# Recognition of Mu-like prophage protein gp16 by a helical minibinder

Target, Mu-like prophage protein gp16: MANERNYARFYTLLKKMPGADKETLVEQYTNGRTTHLRETTQQEYNKMCRDMEQVAGYDERMSDIRRELRRKRSVCLKLMQQLGIDTTDWNRVNAFCEDARIAGKAFRHISIDELEALAVKLRAIKRKKEVSQGSSEGRGTVVMLSVNNSIEN

Starting minibinder, 88 residues: MSELEKLVEEFVKLVKEEDNPERAKAYGKMVEIMERVAKTGKVSEEDLHELAFQYLILVKLNGVSPEVIKLYTEIFKEMRELLKKANQ

Structure prediction before any mutation:
Amino acid sequence: MANERNYARFYTLLKKMPGADKETLVEQYTNGRTTHLRETTQQEYNKMCRDMEQVAGYDERMSDIRRELRRKRSVCLKLMQQLGIDTTDWNRVNAFCEDARIAGKAFRHISIDELEALAVKLRAIKRKKEVSQGSSEGRGTVVMLSVNNSIEN
Amino acid sequence: MSELEKLVEEFVKLVKEEDNPERAKAYGKMVEIMERVAKTGKVSEEDLHELAFQYLILVKLNGVSPEVIKLYTEIFKEMRELLKKANQ
Repeated sequence: MANERNYARFYTLLKKMPGADKETLVEQYTNGRTTHLRETTQQEYNKMCRDMEQVAGYDERMSDIRRELRRKRSVCLKLMQQLGIDTTDWNRVNAFCEDARIAGKAFRHISIDELEALAVKLRAIKRKKEVSQGSSEGRGTVVMLSVNNSIEN
Repeated sequence: MSELEKLVEEFVKLVKEEDNPERAKAYGKMVEIMERVAKTGKVSEEDLHELAFQYLILVKLNGVSPEVIKLYTEIFKEMRELLKKANQ
């Protein structure tokens, strides 16, 4: 096969991804046929580079998404804390959310859109609990702790 | 239990403690595909492409350790072999 390609496109992209392993990428995009860039078909090469280009532009968009995800997670974690869940323990937070009546999946896998719905549900559960406490005179108020320590990283 | 099922269980255990939200999202997408394929034995070209794409995201997000690379590579290989058999 004639190989007339300029590989600068790939190597420019690889520099933006310092953890990338060339042989692993080439092997994936050739379905295990080769680890050598020169042995990719034009279609395989273009698909690999296009995917790398999408990911290389990821940092700016991911920074915005990360901030929004952190904000929405923080709201849900505060609500869970107020309901008595130990939000310093990610295993407990994830297990609580895996209940089908809550979210049906681990907290770490809940999308930004789904976090909004979870917050609404948690507020409803909290409101119902507060009404119960108000109807039962003499019950103490539950004191909630801050839950910020598990959001970063 | 099949080799793929064992590898996927190990992968899930390895990545389930991920606290970074963007890395966890990428791992979640990978696990969803891996578990479905392990359960059904059915894999598509689109499944392999999505795995490769999420791997690129994880590389960009510094989410790839030697242990993750080893398990992921073996899982990808097993899924590729399933696809080859389905096409025979």

The starting binder laid its third helix across a largely helical site, where target Met17, Leu25, Tyr29, Met52 and Val55 formed a nonpolar patch bordered by Lys47, Asp51 and Asp59. Its fourth helix met target Gln28 and Asn31, and its second reached target Met62, Leu69 and Arg73. All structures and outcomes here were computed, and experiments might show otherwise.

## 1. p.Glu22Phe/p.Arg80Glu

The first mutant replaced binder Glu22, which rested against target Met62, and binder Arg80, which hydrogen-bonded to the backbone of target Asn31. Relative to the starting design, the pair weakened the predicted interaction, and the start remained the current lead. No reliable bound arrangement emerged, so contacts could not show which replacement was responsible.

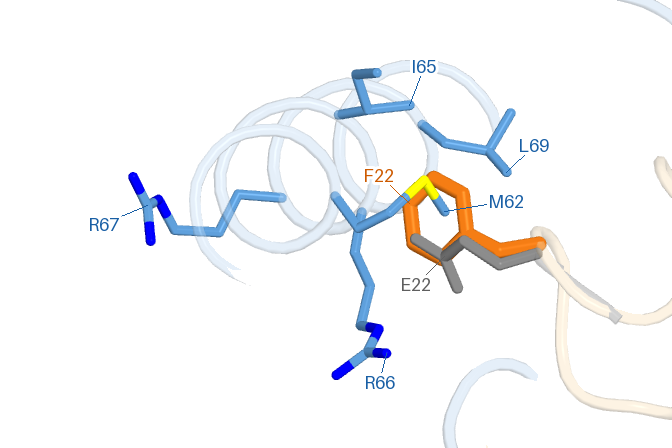
Replacement p.Glu22Phe is overlaid on the earlier pose, with the old side chain gray, the new one orange, and target Met62, Arg66 and Leu69 blue. The close-ups each come from a single predicted structure, whose polar contacts are dashed; the text goes by what most predictions agree on, which may be fewer bonds.

## 2. p.Glu17Asp/p.Phe53Tyr

Binder Glu17, in a loop, only grazed target Arg108, whereas Phe53 in the third helix lay against target Asp51, Gln54 and Val55. All told, the mutant was predicted to bind about as well as the current lead, which was kept. Asp17 found no stable partner, and Tyr53 retained the ring's contacts while adding a hydrogen bond to target Gln54. Losses elsewhere, including binder Arg80's hydrogen bond, may have offset that addition.

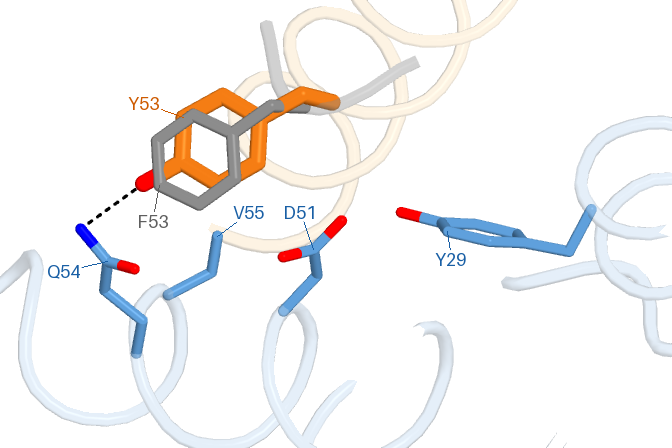
Replacement p.Phe53Tyr is shown with target Tyr29, Asp51, Gln54 and Val55.

## 3. p.Glu45Lys/p.Phe53Arg

Positive charges replaced binder Glu45, which had no lasting target contact, and Phe53, the ring against target Asp51, Gln54 and Val55. Binding was expected to fall, and the mutant was dropped. It could not be placed with confidence; lost aromatic packing was a plausible cause, although Lys45 may have contributed.

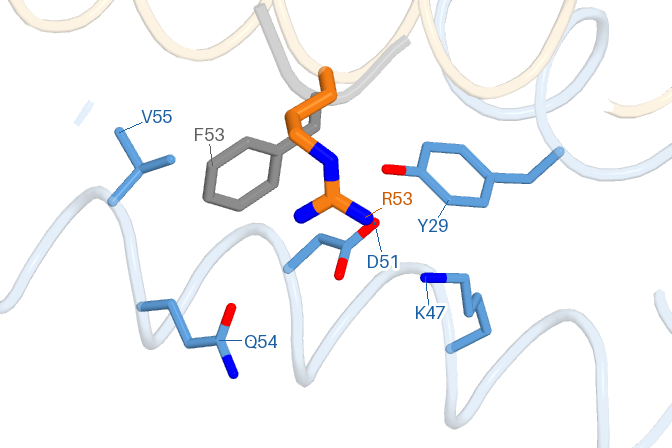
Replacement p.Phe53Arg appears beside target Lys47, Asp51, Gln54 and Val55.

## 4. p.Phe76Trp

Phe76, in the binder's fourth helix, touched only target Gln28. Tryptophan rendered the binder far stickier in the model, and this mutant became the current lead. The larger ring reached target Asn31 as well, while binder Tyr55 gained a hydrogen bond to the backbone of target Asp21. Broader packing by the indole probably outweighed the loss of contacts with target Tyr58, Met62 and Leu69.

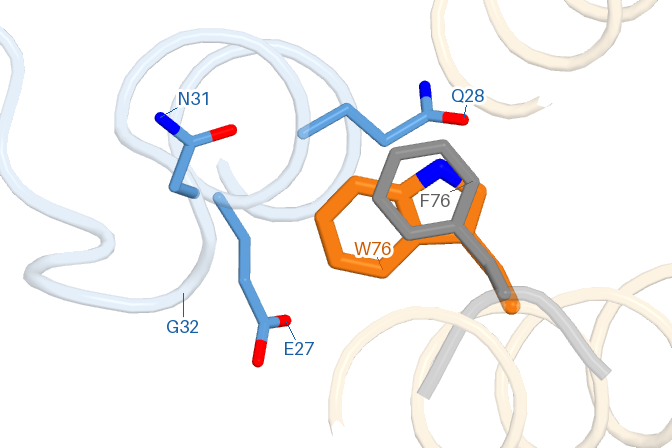
Replacement p.Phe76Trp is drawn with target Glu27, Gln28, Asn31 and Gly32.

## 5. p.Leu56Ile/p.Tyr72Asn

Binder Leu56, in the third helix, sat among target Met17, Leu25, Asp51, Met52 and Val55; binder Tyr72, in the fourth, both touched and hydrogen-bonded to target Gln28. Compared with the current lead, the replacements made the predicted interaction far weaker and were discarded. No dependable pose was found. Asparagine may have been too short to serve in tyrosine's place, but its effect was not isolated.

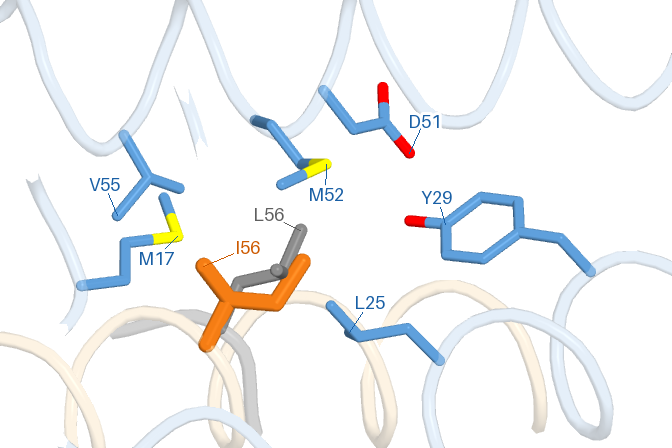
Replacement p.Leu56Ile is overlaid on the earlier pose among target Met17, Leu25, Tyr29, Met52 and Val55.

## 6. p.Phe53Arg/p.Arg80Asn

Binder Phe53 covered target Asp51, Gln54 and Val55, while binder Arg80 met the target loop at Asn31 and Gly32. Overall, the mutant was computed to bind much more weakly, so the current lead stood. Its placement was uncertain. Arg53, shared with mutant 3, was the likelier cause, though it was again accompanied by another change.

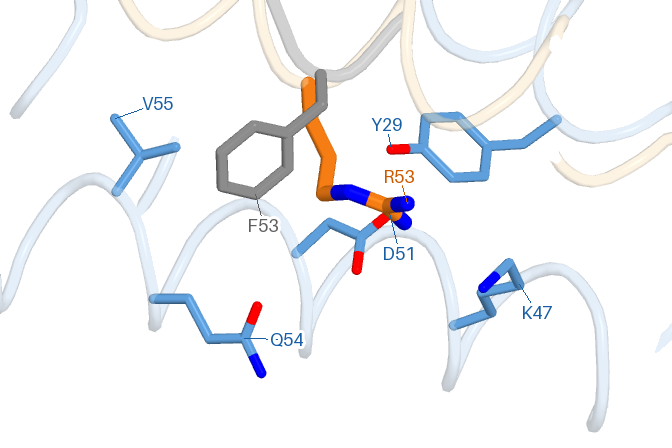
Replacement p.Phe53Arg is shown near target Tyr29, Lys47, Asp51 and Val55.

## 7. p.Val59Lys

Val59, late in the binder's third helix, lay against target loop residues Gly19 and Ala20, with a backbone-to-backbone hydrogen bond to Gly19. The model expected binding to decline with lysine, which was not adopted. Lys59 kept these contacts and added a hydrogen bond to the Gly19 backbone, but binder Tyr55 lost its bond to target Asp21. Partly removing water from a charged group may have cost more than the new bond returned.

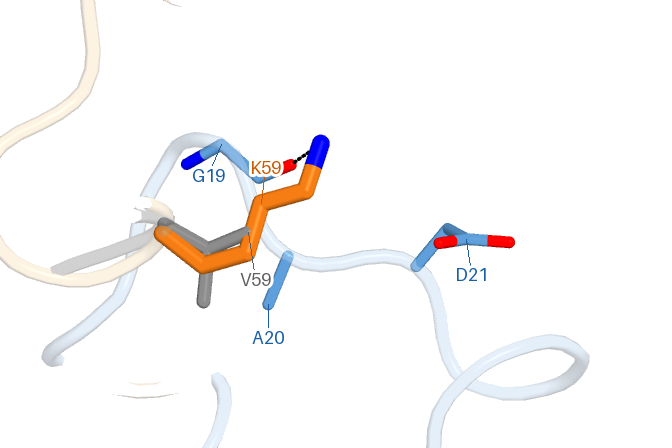
Replacement p.Val59Lys appears with target Gly19, Ala20 and Asp21, the old binder overlaid on the new pose.

## 8. p.Val59Lys/p.Trp76Lys

Lysines replaced binder Val59, beside target Gly19 and Ala20, and binder Trp76, against target Gln28 and Asn31. They left the binder far less sticky in the prediction and were not kept. No trustworthy pose resulted, but the drop exceeded that for Lys59 alone, suggesting a further cost from losing the indole.

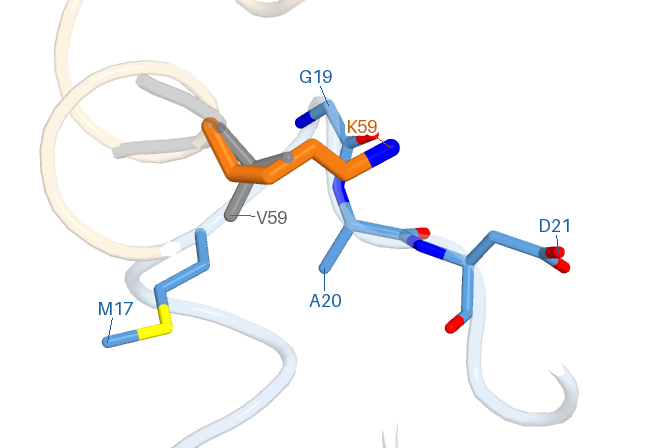
Replacement p.Val59Lys is overlaid on the earlier pose near target Met17, Gly19, Ala20 and Asp21.

## 9. p.His49Trp

His49, early in the binder's third helix, hydrogen-bonded to target Lys47 and Asp51. Tryptophan made the modelled interaction weaker than that of the current lead, which was retained. Trp49 leaned on target Tyr29 and Lys47 but formed neither hydrogen bond, implying that this charged edge favored a polar partner over added bulk.

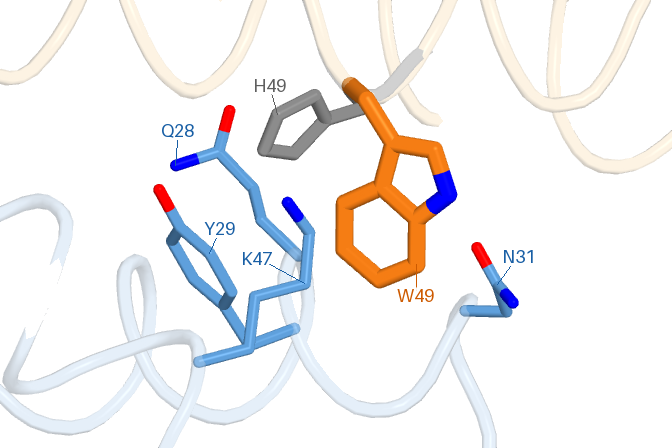
Replacement p.His49Trp appears with target Gln28, Tyr29, Asn31 and Lys47, the old binder overlaid on the new pose.

## 10. p.Ile57Tyr/p.Val59Ile

In the binder's third helix, Ile57 touched target Val55, and Val59 met target Gly19 and Ala20. On balance, the mutant was predicted to bind far more weakly and was set aside. Tyr57 additionally reached target Tyr58, but the hydrogen bonds to the backbones of target Gly19 and Asp21 disappeared. Either larger side chain might have shifted the helix against that loop.

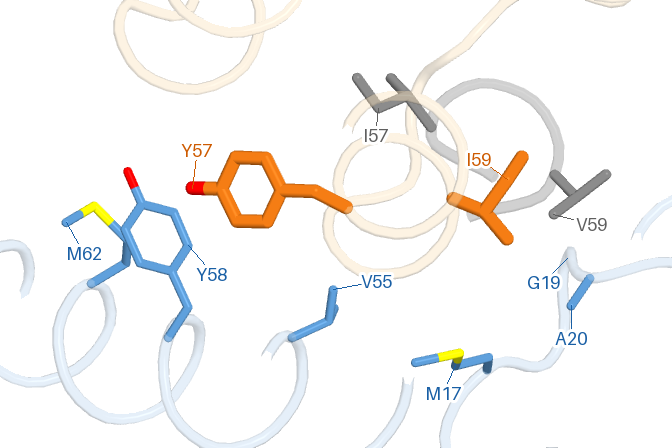
Replacements p.Ile57Tyr/p.Val59Ile are drawn with target Gly19, Ala20, Val55 and Tyr58.

## 11. p.Val59Met/p.Arg80Asn

Both binder positions faced target loops: Val59 at Gly19 and Ala20, and Arg80 at Asn31 and Gly32. Binding was expected to rise, and the mutant became the current lead. Met59 preserved valine's contacts, Asn80 kept the hydrogen bond to target Asn31 without arginine's packing, and binder Tyr55 lost its bond to target Asp21. These contacts did not explain the gain, and neither replacement could be credited alone.

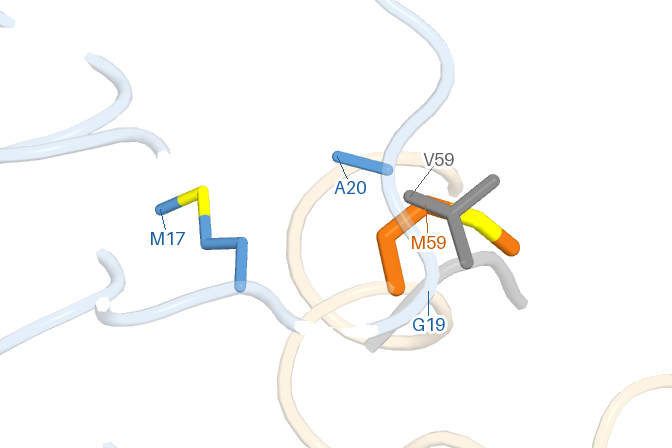
Replacement p.Val59Met is shown with target Met17, Gly19 and Ala20.

## 12. p.Leu56Ile/p.Lys60Val

Binder Leu56 occupied the nonpolar patch, and Lys60, a helical turn later, touched target Val55 and Ala56 and formed a salt bridge with target Asp59. The replacements rendered the binder stickier in the model and passed into the current lead. Ile56 kept leucine's partners, while Val60 gave up the salt bridge and, like binder Met59, now reached target Met17. The hydrogen bond to target Asp21 returned as that to Gly19 vanished. Better nonpolar coverage of Met17 possibly explained the pair's advantage.

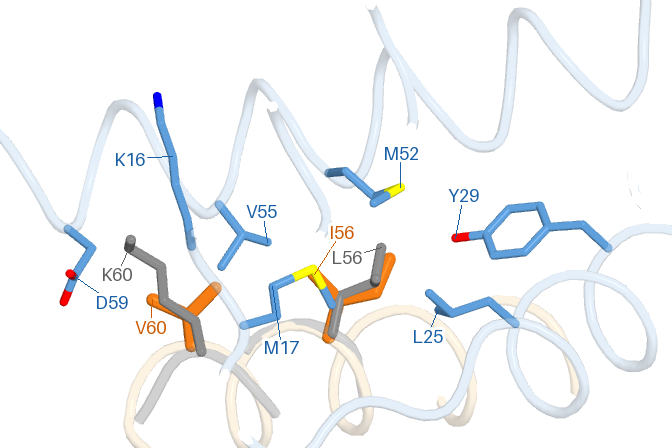
Replacements p.Leu56Ile/p.Lys60Val appear among target Met17, Leu25, Tyr29, Met52, Val55 and Asp59.

## 13. p.Trp76Asn

Binder Trp76 now spanned target Glu27, Gln28, Asn31 and Gly32. Relative to the current lead, asparagine made the computed interaction much weaker, so tryptophan stayed. Asn76 merely brushed target Gln28, and binder Tyr55 and Asn80 lost their hydrogen bonds to the target backbone. A small polar side chain apparently could not substitute for a broad ring.

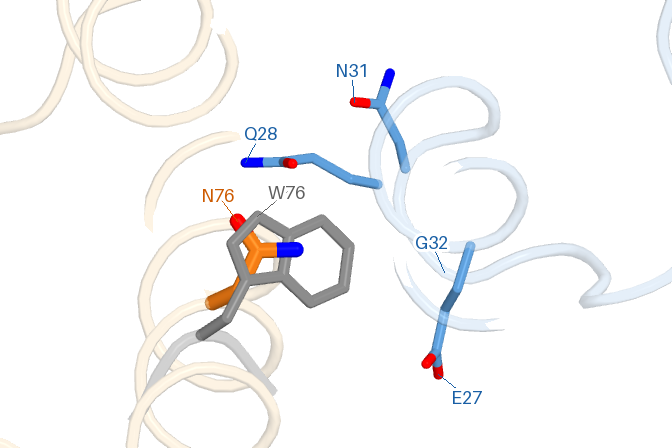
Replacement p.Trp76Asn is shown with target Glu27, Gln28, Asn31 and Gly32.

## 14. p.Phe53Arg/p.Met59Lys

Binder Phe53 rested on target Asp51, Gln54 and Val55, and binder Met59 on target Met17, Gly19 and Ala20. All told, the mutant was predicted to bind far more weakly and was discarded. Arg53 formed a salt bridge with target Asp51, but approached the like charge of Lys47 and left Gln54 and Val55, while binder His49 lost its bond to Asp51. Lys59 bonded to the backbone of target Gly19 but missed Met17. Both exchanges of packing for charge probably contributed.

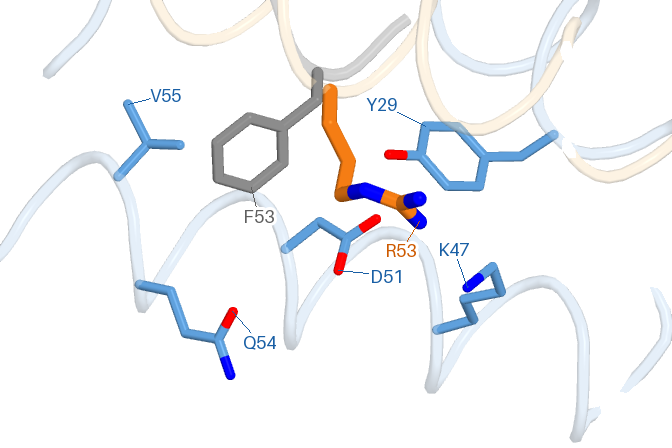
Replacement p.Phe53Arg is drawn beside target Lys47, Asp51, Gln54 and Val55.

## 15. p.Leu61Arg

Leu61, at the end of the binder's third helix, made only glancing contact with target Asp59 and Arg66. For arginine, the model expected binding to fall, and leucine was retained. Arg61 formed a salt bridge with target Asp59 but lay near target Arg66, while binder Glu22 came close to the same aspartate. Repulsion between like charges may have outweighed the bridge.

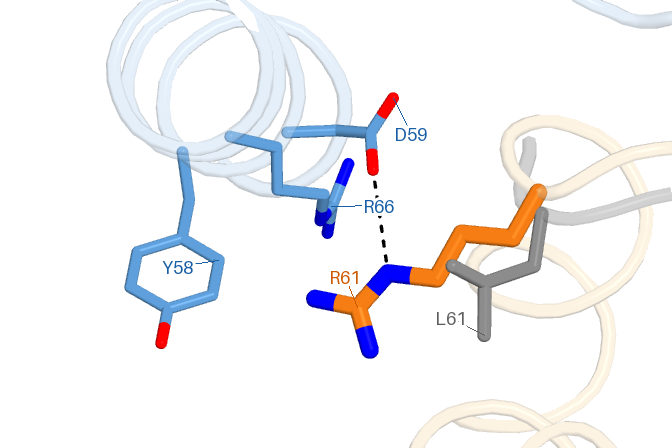
Replacement p.Leu61Arg appears with target Tyr58, Asp59 and Arg66.

## The final design and the preferences of the site

The best design was mutant 12, which carried p.Leu56Ile/p.Val59Met/p.Lys60Val/p.Phe76Trp/p.Arg80Asn. It was predicted to bind far better than the start, with a confidently modelled interface.

Final sequence: MSELEKLVEEFVKLVKEEDNPERAKAYGKMVEIMERVAKTGKVSEEDLHELAFQYIILMVLNGVSPEVIKLYTEIWKEMNELLKKANQ

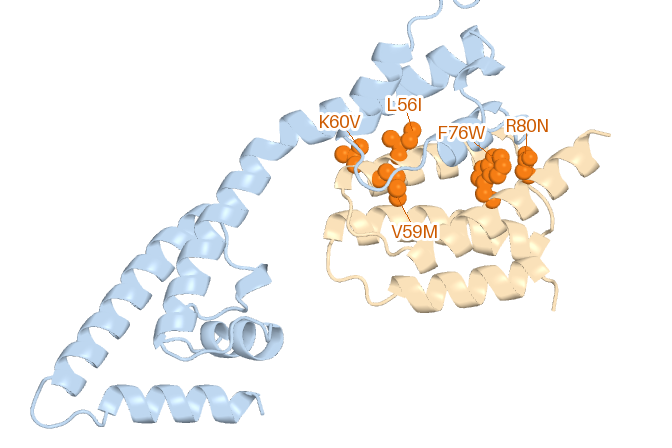
The whole final complex is shown with the target pale blue, the binder pale orange, and side chains that differ from the start as orange spheres.

The predictions favored a broad aromatic ring at binder position 76, where tryptophan covered target Gln28 and the adjoining loop. They also favored a nonpolar face on the binder's third helix: phenylalanine or tyrosine at 53, with Ile56, Met59 and Val60 gathered around target Met17, although those three were gained only through paired replacements. Around that face, the preferred design kept hydrogen bonds from binder His49 to target Lys47 and Asp51, from Tyr72 to target Gln28, and from Tyr55 and Asn80 to the target backbone.

The predictions disfavored tryptophan at binder position 49, lysine at 59, arginine at 61 and loss of the ring at 76. Arg53, Asn72 and the Tyr57/Ile59 pair were also suspect, on the evidence of double mutants. In these models, nonpolar packing with a hydrogen-bonded rim suited the site better than added positive charge, even where that charge formed a salt bridge.